The binder covered a largely hydrophobic helix face and a neighbouring strand on a DUF1659 domain-containing protein from Tumebacillus. No binding was measured: every structure and effect here is a prediction.

Target sequence: MINTNEGFSSMSLHLQTGFDEKGAPLYKDKSYSRVLPSAAQDDVYAVGEALASLSSYQLHHIQLTNREDLTRI

Starting binder, a nanobody: QVQLVESGGGLVQAGGSLRLSCVVSGSVSNVFLEGWYRQAPGKQRELVAAISSGGLIIYVDSVKGRFTISKDNAKKTVYLQMNSLKPEDTADYFCNLVLKGRGFTHVWGQGTQVTVSS

Modelled complex:
Amino acid sequence: MINTNEGFSSMSLHLQTGFDEKGAPLYKDKSYSRVLPSAAQDDVYAVGEALASLSSYQLHHIQLTNREDLTRI
Amino acid sequence: QVQLVESGGGLVQAGGSLRLSCVVSGSVSNVFLEGWYRQAPGKQRELVAAISSGGLIIYVDSVKGRFTISKDNAKKTVYLQMNSLKPEDTADYFCNLVLKGRGFTHVWGQGTQVTVSS
Repeated sequence: MINTNEGFSSMSLHLQTGFDEKGAPLYKDKSYSRVLPSAAQDDVYAVGEALASLSSYQLHHIQLTNREDLTRI
Repeated sequence: QVQLVESGGGLVQAGGSLRLSCVVSGSVSNVFLEGWYRQAPGKQRELVAAISSGGLIIYVDSVKGRFTISKDNAKKTVYLQMNSLKPEDTADYFCNLVLKGRGFTHVWGQGTQVTVSS
């Protein structure tokens, strides 16, 4: 039997802040630690959109990184 | 109409603890996200912690492992337990609700000051 620990996950918002002098997009990352791992991807994205709505930057995408510790018991 | 009232701030020595409370008054039916922000003098307001209606809990990295957000739906109260406080945690702390309709509406409290002395 395998026990899974999902206690540490992170959520990174990739925000487009503008363009450089050559016209290529510029990005800023804002990262947060997620404690409860069971949230649906639609909820994760909507949370990112809600947080981004406080700024003028566009939310480009979200990178969700999950960490799992597997232990044989 | 929705109103937020924060309490629990104060002066505490480094290593100490405080619990902030945010009482939500009024009728709310579309709360999507509840959270705590902070603003130090001369700095922009930053997210500290949030909890979504879907159960997602997030923290800014600098408070991970030290702060805990929770809520009591019966009391319509959002809490922030702050442990192992550092002088850099000194700020005004603001409660925030996000209501989800066609877009997102943010509702803010008046803030409660936390001062951490070394």

Numbering runs sequentially along each chain, not by an antibody scheme. All swaps were in the binder.

## Round 1

Phe32 to Leu (CDR1), Gly54 to Ile (CDR2) and Val98 to Tyr (CDR3) came together. Phe32 had rested on target Ala46, Val47 and Ala50; the other two barely reached the target. Predicted binding was stronger, making this the best design so far.

The pose shifted, and Leu32 kept those partners. Ile54 nestled among target Met11, Val35, Ala39, Asp43, Val44 and Val47, with a backbone hydrogen bond to Leu36. Tyr98 covered target Ala50 and Leu54 and hydrogen-bonded to Ser53. Burying more hydrophobic surface probably helped, though no swap was isolated.

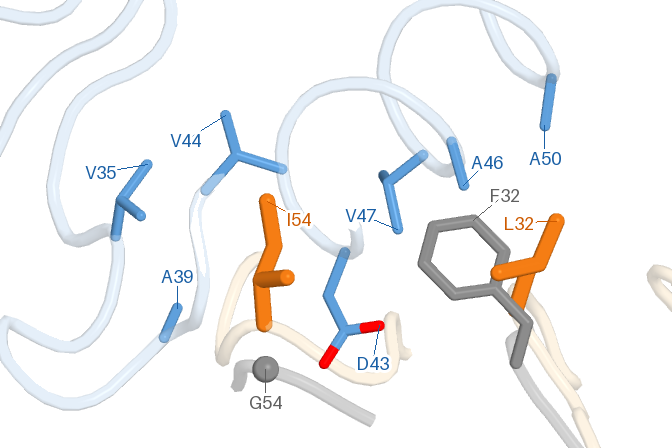
Gly54 to Ile and Phe32 to Leu near target Val35, Val47 and Ala50, with the old binder overlaid on the new pose (old side chains gray, new orange, target blue). Dashes in these pictures mark polar contacts in a single prediction; a bond that most other predictions lack is treated as absent in the text.

## Round 2

Leu32 to Trp and Tyr98 to Met altered two helix contacts, while Lys100 to Ile replaced a residue grazing target Glu49. The resulting binder was predicted to grip far less firmly than the best design so far.

Trp32 traded target Ala50 for Asp43, and Ile100 reached Ala46. Met98 still packed but lost the hydrogen bond to target Ser53, one plausible cost.

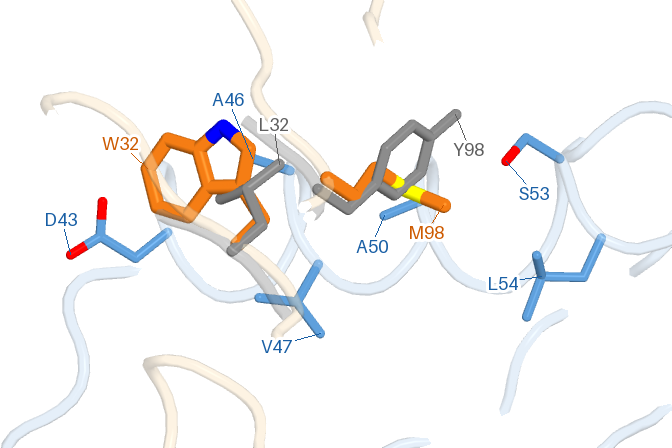
Leu32 to Trp and Tyr98 to Met near target Asp43, Ala50 and Ser53.

## Round 3

Ile54 to Trp changed the residue lodged between the target's strand and helix, and Lys100 to Met changed the peripheral lysine. In prediction, the pair badly underperformed the best design so far.

No reliable pose emerged. Tryptophan may have been too bulky for isoleucine's niche.

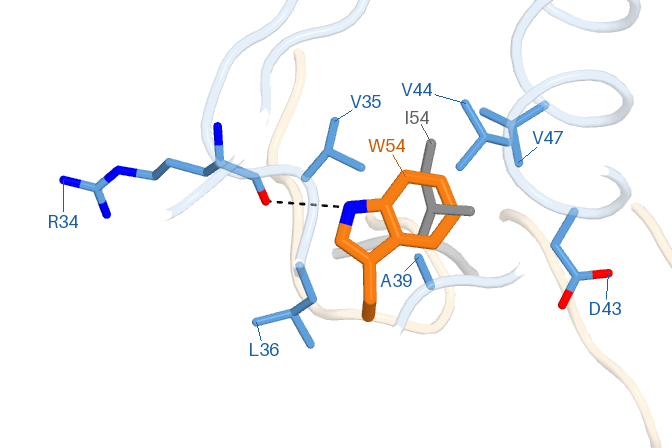
Ile54 to Trp near target Val35, Ala39 and Val47.

## Round 4

Gly55 to Tyr came with Lys100 to Leu. The glycine had only brushed target Arg34 and Leu36, the lysine Glu49. Computed affinity improved, and this became the best design so far.

Tyr55 lay against target Leu36, while Leu100 made no lasting contact. Binder Leu32 lost target Val47, and Ile54 lost Met11 and Val35. Covering Leu36 may have helped, but the contacts don't clearly explain the gain.

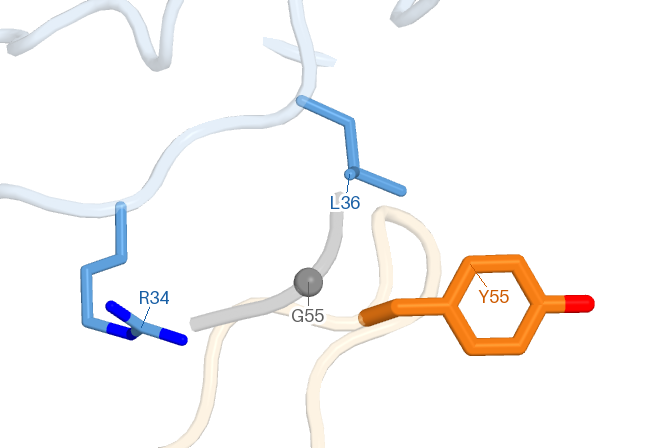
Gly55 to Tyr beside target Arg34 and Leu36.

## Round 5

Ile54 to Val shortened a side chain touching target Ala39, Asp43, Val44 and Val47, and Tyr98 to Phe removed the hydroxyl bonded to target Ser53. With both introduced, the modelled interaction weakened sharply.

Val54 kept its neighbours and added target Val35 and a backbone bond to Leu36. Phe98 retained its packing, leaving the missing hydroxyl as the likelier cause.

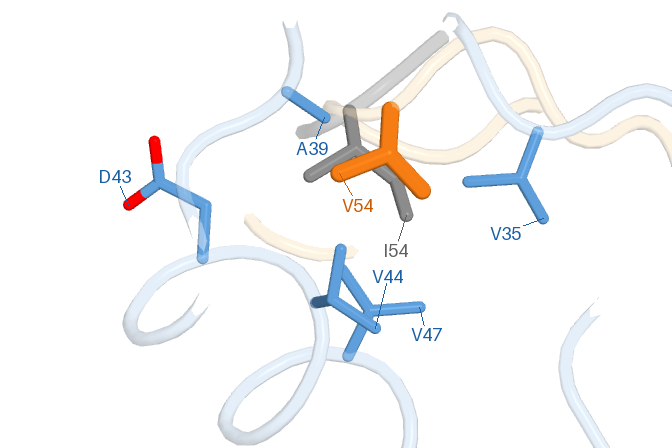
Ile54 to Val among target Val35, Ala39, Val44 and Val47.

## Round 6

Leu56 to Ile changed a contact with target Tyr32, and Tyr98 to Trp enlarged the ring beside target Ser53. Computationally, this binder compared very unfavorably with the best design so far.

Ile56 added target Met11 and Val35. Trp98 packed without the hydrogen bond, and binder Leu32 and Phe104 each lost a helix contact, so a poorer fit along the helix may have been responsible.

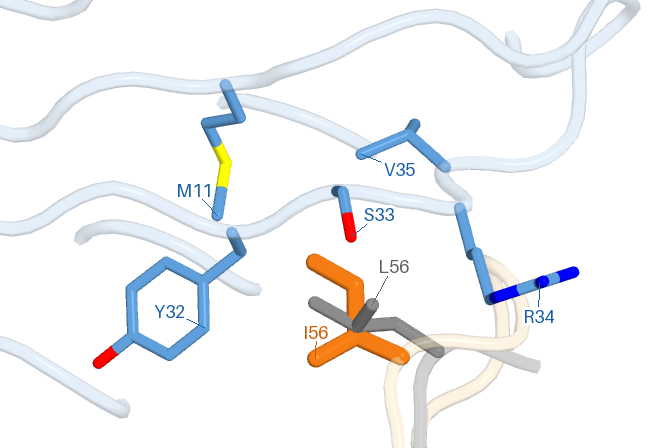
Leu56 to Ile near target Met11, Tyr32 and Val35.

## Round 7

Leu33 to Gly removed a side chain touching target Leu51, and Phe104 to Leu replaced a ring lying over target Glu49, Ala50 and Ser53. Predicted binding was much weaker.

The binder could not be placed with confidence, perhaps because both swaps took hydrophobic cover off the helix.

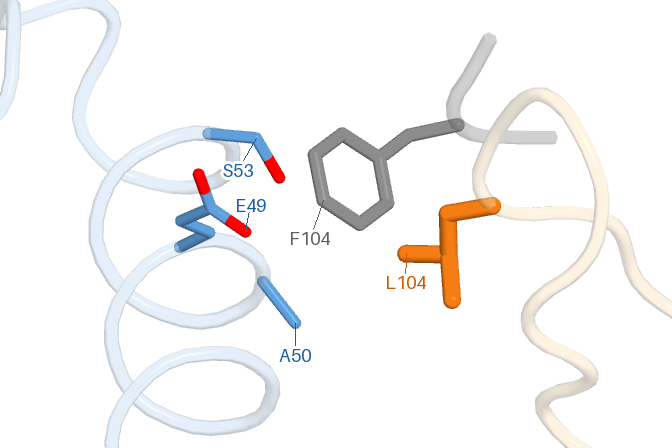
Phe104 to Leu near target Glu49, Ala50 and Ser53.

## Round 8

Leu32 to Pro and Leu56 to Tyr replaced leucines touching target Ala46 and Ala50, and target Tyr32, respectively. This yielded a binder expected to hold far less firmly.

Its pose was uncertain. Proline could have distorted CDR1, or tyrosine crowded the target's strand.

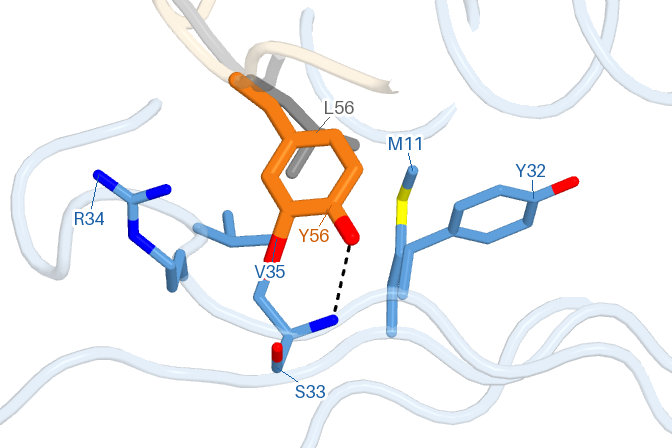
Leu56 to Tyr near target Met11, Tyr32 and Val35.

## Round 9

Ser52 to Thr, Ser53 to Leu and Ile58 to Leu all fell in CDR2. Ser52 had touched target Val47, Ser53 had skimmed it, and Ile58 had met target Tyr32 and Leu51. The set roughly matched the best design so far in prediction and was not kept.

Thr52 held target Val47, Leu53 reached Asp43, and Leu58 kept only Tyr32. Small gains and losses may have cancelled.

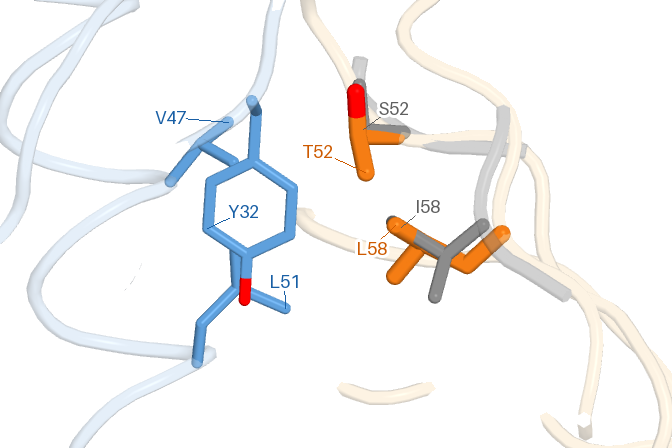
Ile58 to Leu and Ser52 to Thr near target Tyr32, Val47 and Leu51.

## Round 10

Leu33 to Ile and Ser52 to Thr changed contacts with target Leu51 and Val47, respectively. In silico, affinity was on par with the best design so far, which stayed in place.

Both contacts survived, and Ile33 added target Ala50 and Leu54. These conservative swaps seemed tolerated, but extra contacts brought no clear benefit.

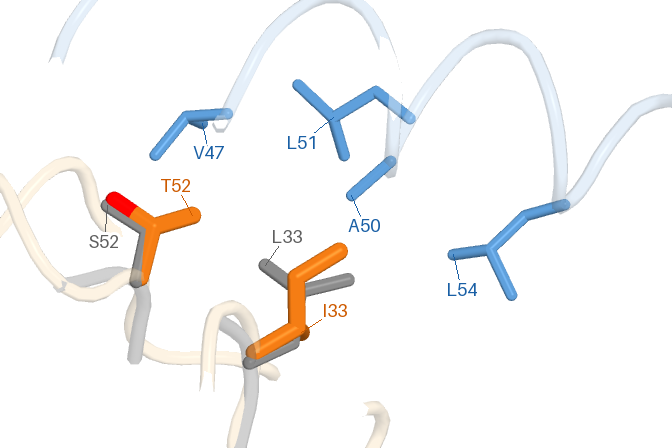
Leu33 to Ile and Ser52 to Thr near target Val47, Leu51 and Leu54.

## Round 11

Val31 to Ile and Ile57 to Glu involved residues with no stable target contact, while Tyr98 to Val removed the ring on target Ala50 and Leu54. The predicted interaction weakened greatly.

Ile31 and Glu57 stayed off the target. Val98 hardly reached the helix and could not hydrogen-bond to target Ser53, probably the main loss.

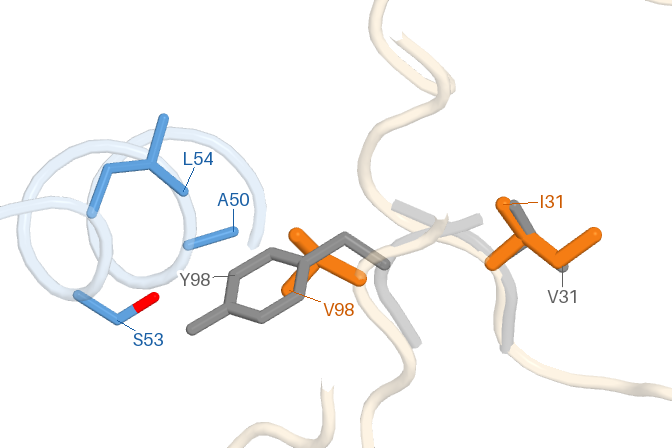
Tyr98 to Val and Val31 to Ile, with target Ala50, Ser53 and Leu54.

## Round 12

Ile58 to Leu, at the contact with target Tyr32 and Leu51, accompanied Tyr98 to Ala on the helix side. Computed binding compared very poorly with the best design so far.

The binder shifted, with Leu58 on target Met11 and Tyr32 and Ala98 just grazing Ala50. Since Leu58 had been tolerated in round 9, losing the tyrosine likely mattered more.

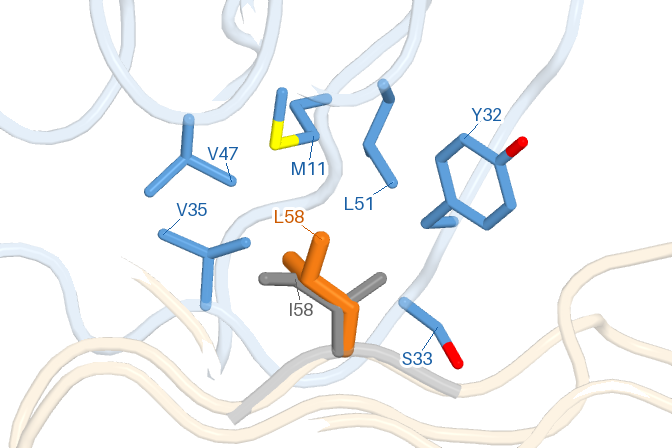
Ile58 to Leu near target Met11, Tyr32 and Leu51, with the old binder overlaid on the new pose.

## Round 13

Leu33 to Phe, Leu56 to Gly and Ile58 to Pro replaced three residues that together covered target Tyr32 and Leu51. Binding afterwards was predicted to be far weaker.

No dependable pose resulted. Glycine and proline might have both stripped packing and reshaped CDR2.

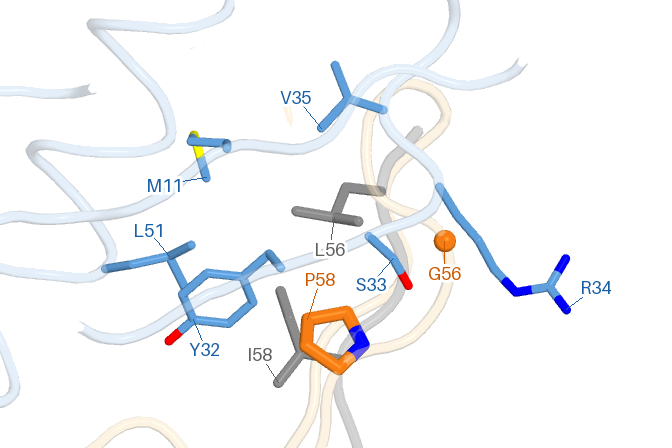
Leu56 to Gly and Ile58 to Pro near target Tyr32, Val35 and Leu51.

## Round 14

Tyr55 to Gly removed the ring on target Leu36, Ile58 to Leu changed the contact with target Tyr32 and Leu51, and Thr105 to Glu altered a non-contacting residue. The modelled grip was about as firm, and the swaps were not carried forward.

Leu58 kept only target Tyr32, Glu105 stayed clear, and Gly55 barely met the target. Binder Ile54 regained target Met11, Val35 and the Leu36 backbone bond, possibly compensating. Tyr55 therefore looked dispensable here.

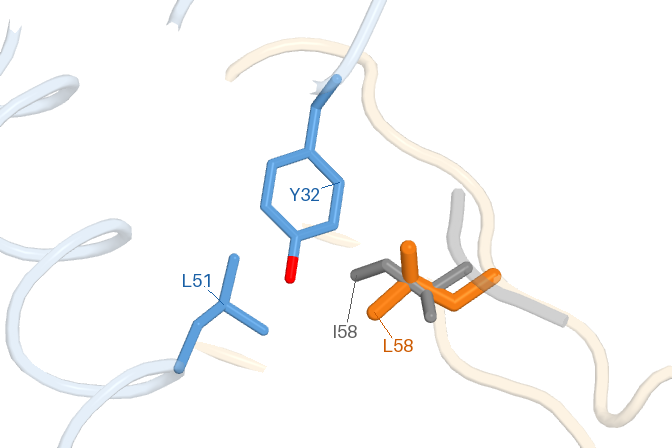
Ile58 to Leu near target Tyr32 and Leu51.

## Round 15

Leu32 to Phe and Tyr98 to Trp enlarged two residues flanking target Ala50. In prediction, they fell far short of the best design so far.

The complex had no trustworthy pose. Phe32 had been accommodated in the starting design, so suspicion fell on Trp98 or the combined bulk.

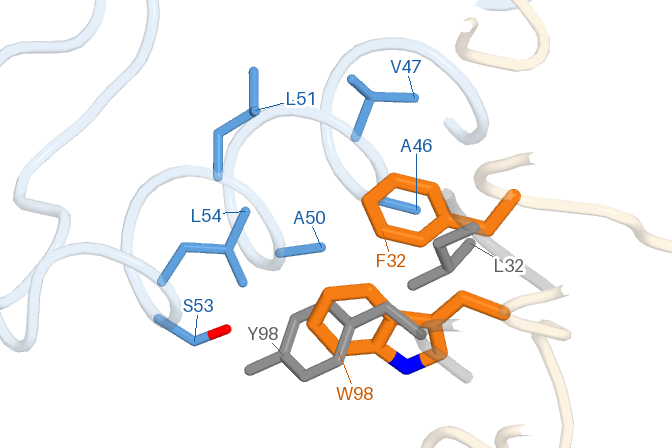
Tyr98 to Trp and Leu32 to Phe near target Ala46, Ala50 and Ser53.

## Round 16

Ser53 to Trp and Leu56 to Phe put rings where serine had skimmed target Val47 and leucine had touched target Tyr32. Computed affinity declined steeply.

Trp53 met target Asp43, and Phe56 spread across Met11, Tyr32, Val35, Val47 and Leu51. Binder Ser52 lost target Val47. Crowding was possible, but the contacts don't explain so large a drop.

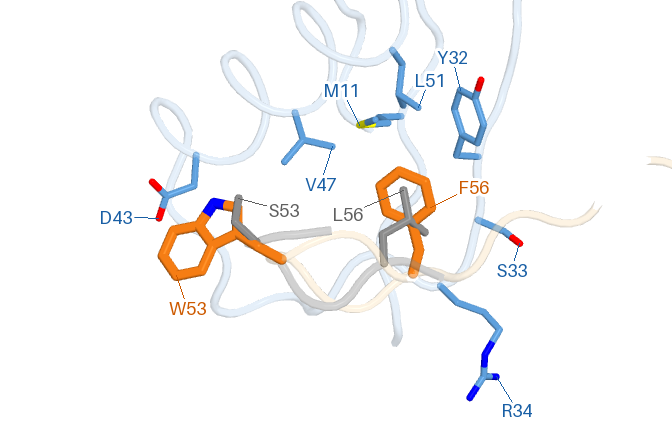
Leu56 to Phe and Ser53 to Trp near target Tyr32, Asp43 and Val47.

## Round 17

Ile54 to Tyr changed the residue tucked against target Ala39, Val44 and Val47, and Ile58 to Leu changed the one on target Tyr32 and Leu51. The modelled interaction became much weaker.

The binder's placement was unresolved. With Leu58 tolerated elsewhere, the ring at 54 probably did not fit, echoing round 3.

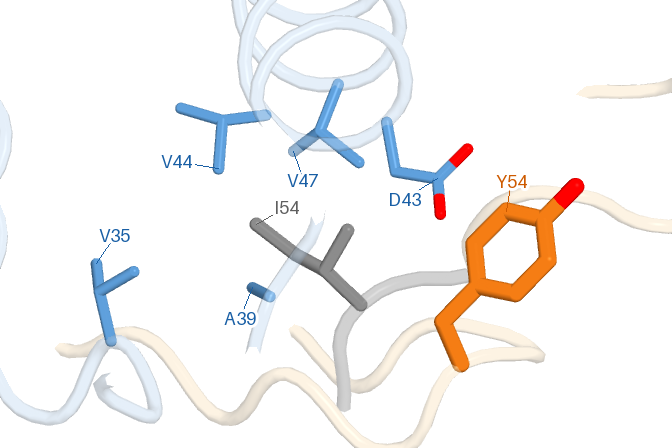
Ile54 to Tyr near target Ala39, Val44 and Val47.

## Round 18

Ser52 to Met lengthened a residue touching target Val47, and Phe104 to Gln replaced the ring over target Glu49, Ala50 and Ser53. Computationally, this binder fared far worse than the best design so far.

The pose moved. Met52 added target Asp43, but Gln104 had no steady contact, suggesting that a flexible polar side chain covered this helix poorly.

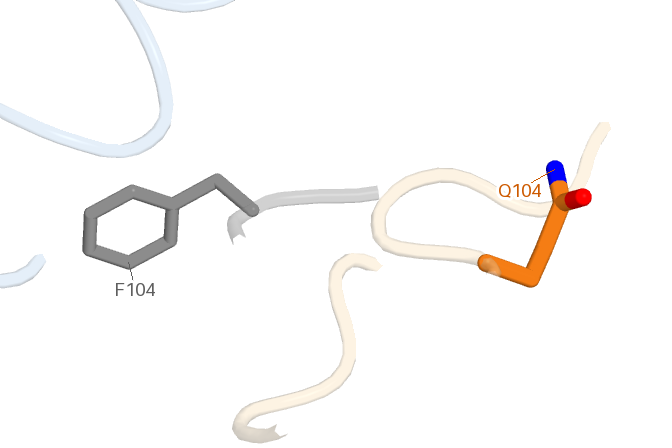
Phe104 to Gln, with the old binder overlaid on the new pose and no target residue close enough to be drawn.

## What the target wants

The overall best came from round 4, carrying Leu32, Ile54, Tyr55, Tyr98 and Leu100. It was predicted to bind far better than the start, with moderate confidence in its interface.

Final sequence: QVQLVESGGGLVQAGGSLRLSCVVSGSVSNVLLEGWYRQAPGKQRELVAAISSIYLIIYVDSVKGRFTISKDNAKKTVYLQMNSLKPEDTADYFCNLYLLGRGFTHVWGQGTQVTVSS

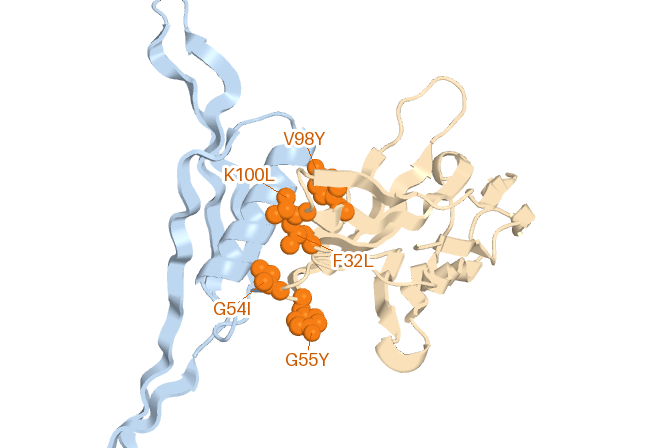
The whole final complex, target pale blue and binder pale orange, with side chains changed from the start as orange spheres.

Swaps always came in groups, so preferences at single positions are inferences. The predictions most consistently favored binder Tyr98, whose ring covered target Ala50 and Leu54 while its hydroxyl bonded to Ser53. They also favored a medium, branched hydrophobe at binder 54 against target Ala39, Val44 and Val47, and phenylalanine at binder 104 over the helix.

Around these, they favored aliphatic side chains: leucine at binder 32 and 56, and leucine or isoleucine at 33 and 58, covering target Ala46, Ala50, Leu51 and Tyr32. Serine or threonine suited binder 52. The predictions argued against replacing Tyr98 or Phe104, putting large rings at 54 or 56, or using glycine or proline in place of those aliphatic contacts.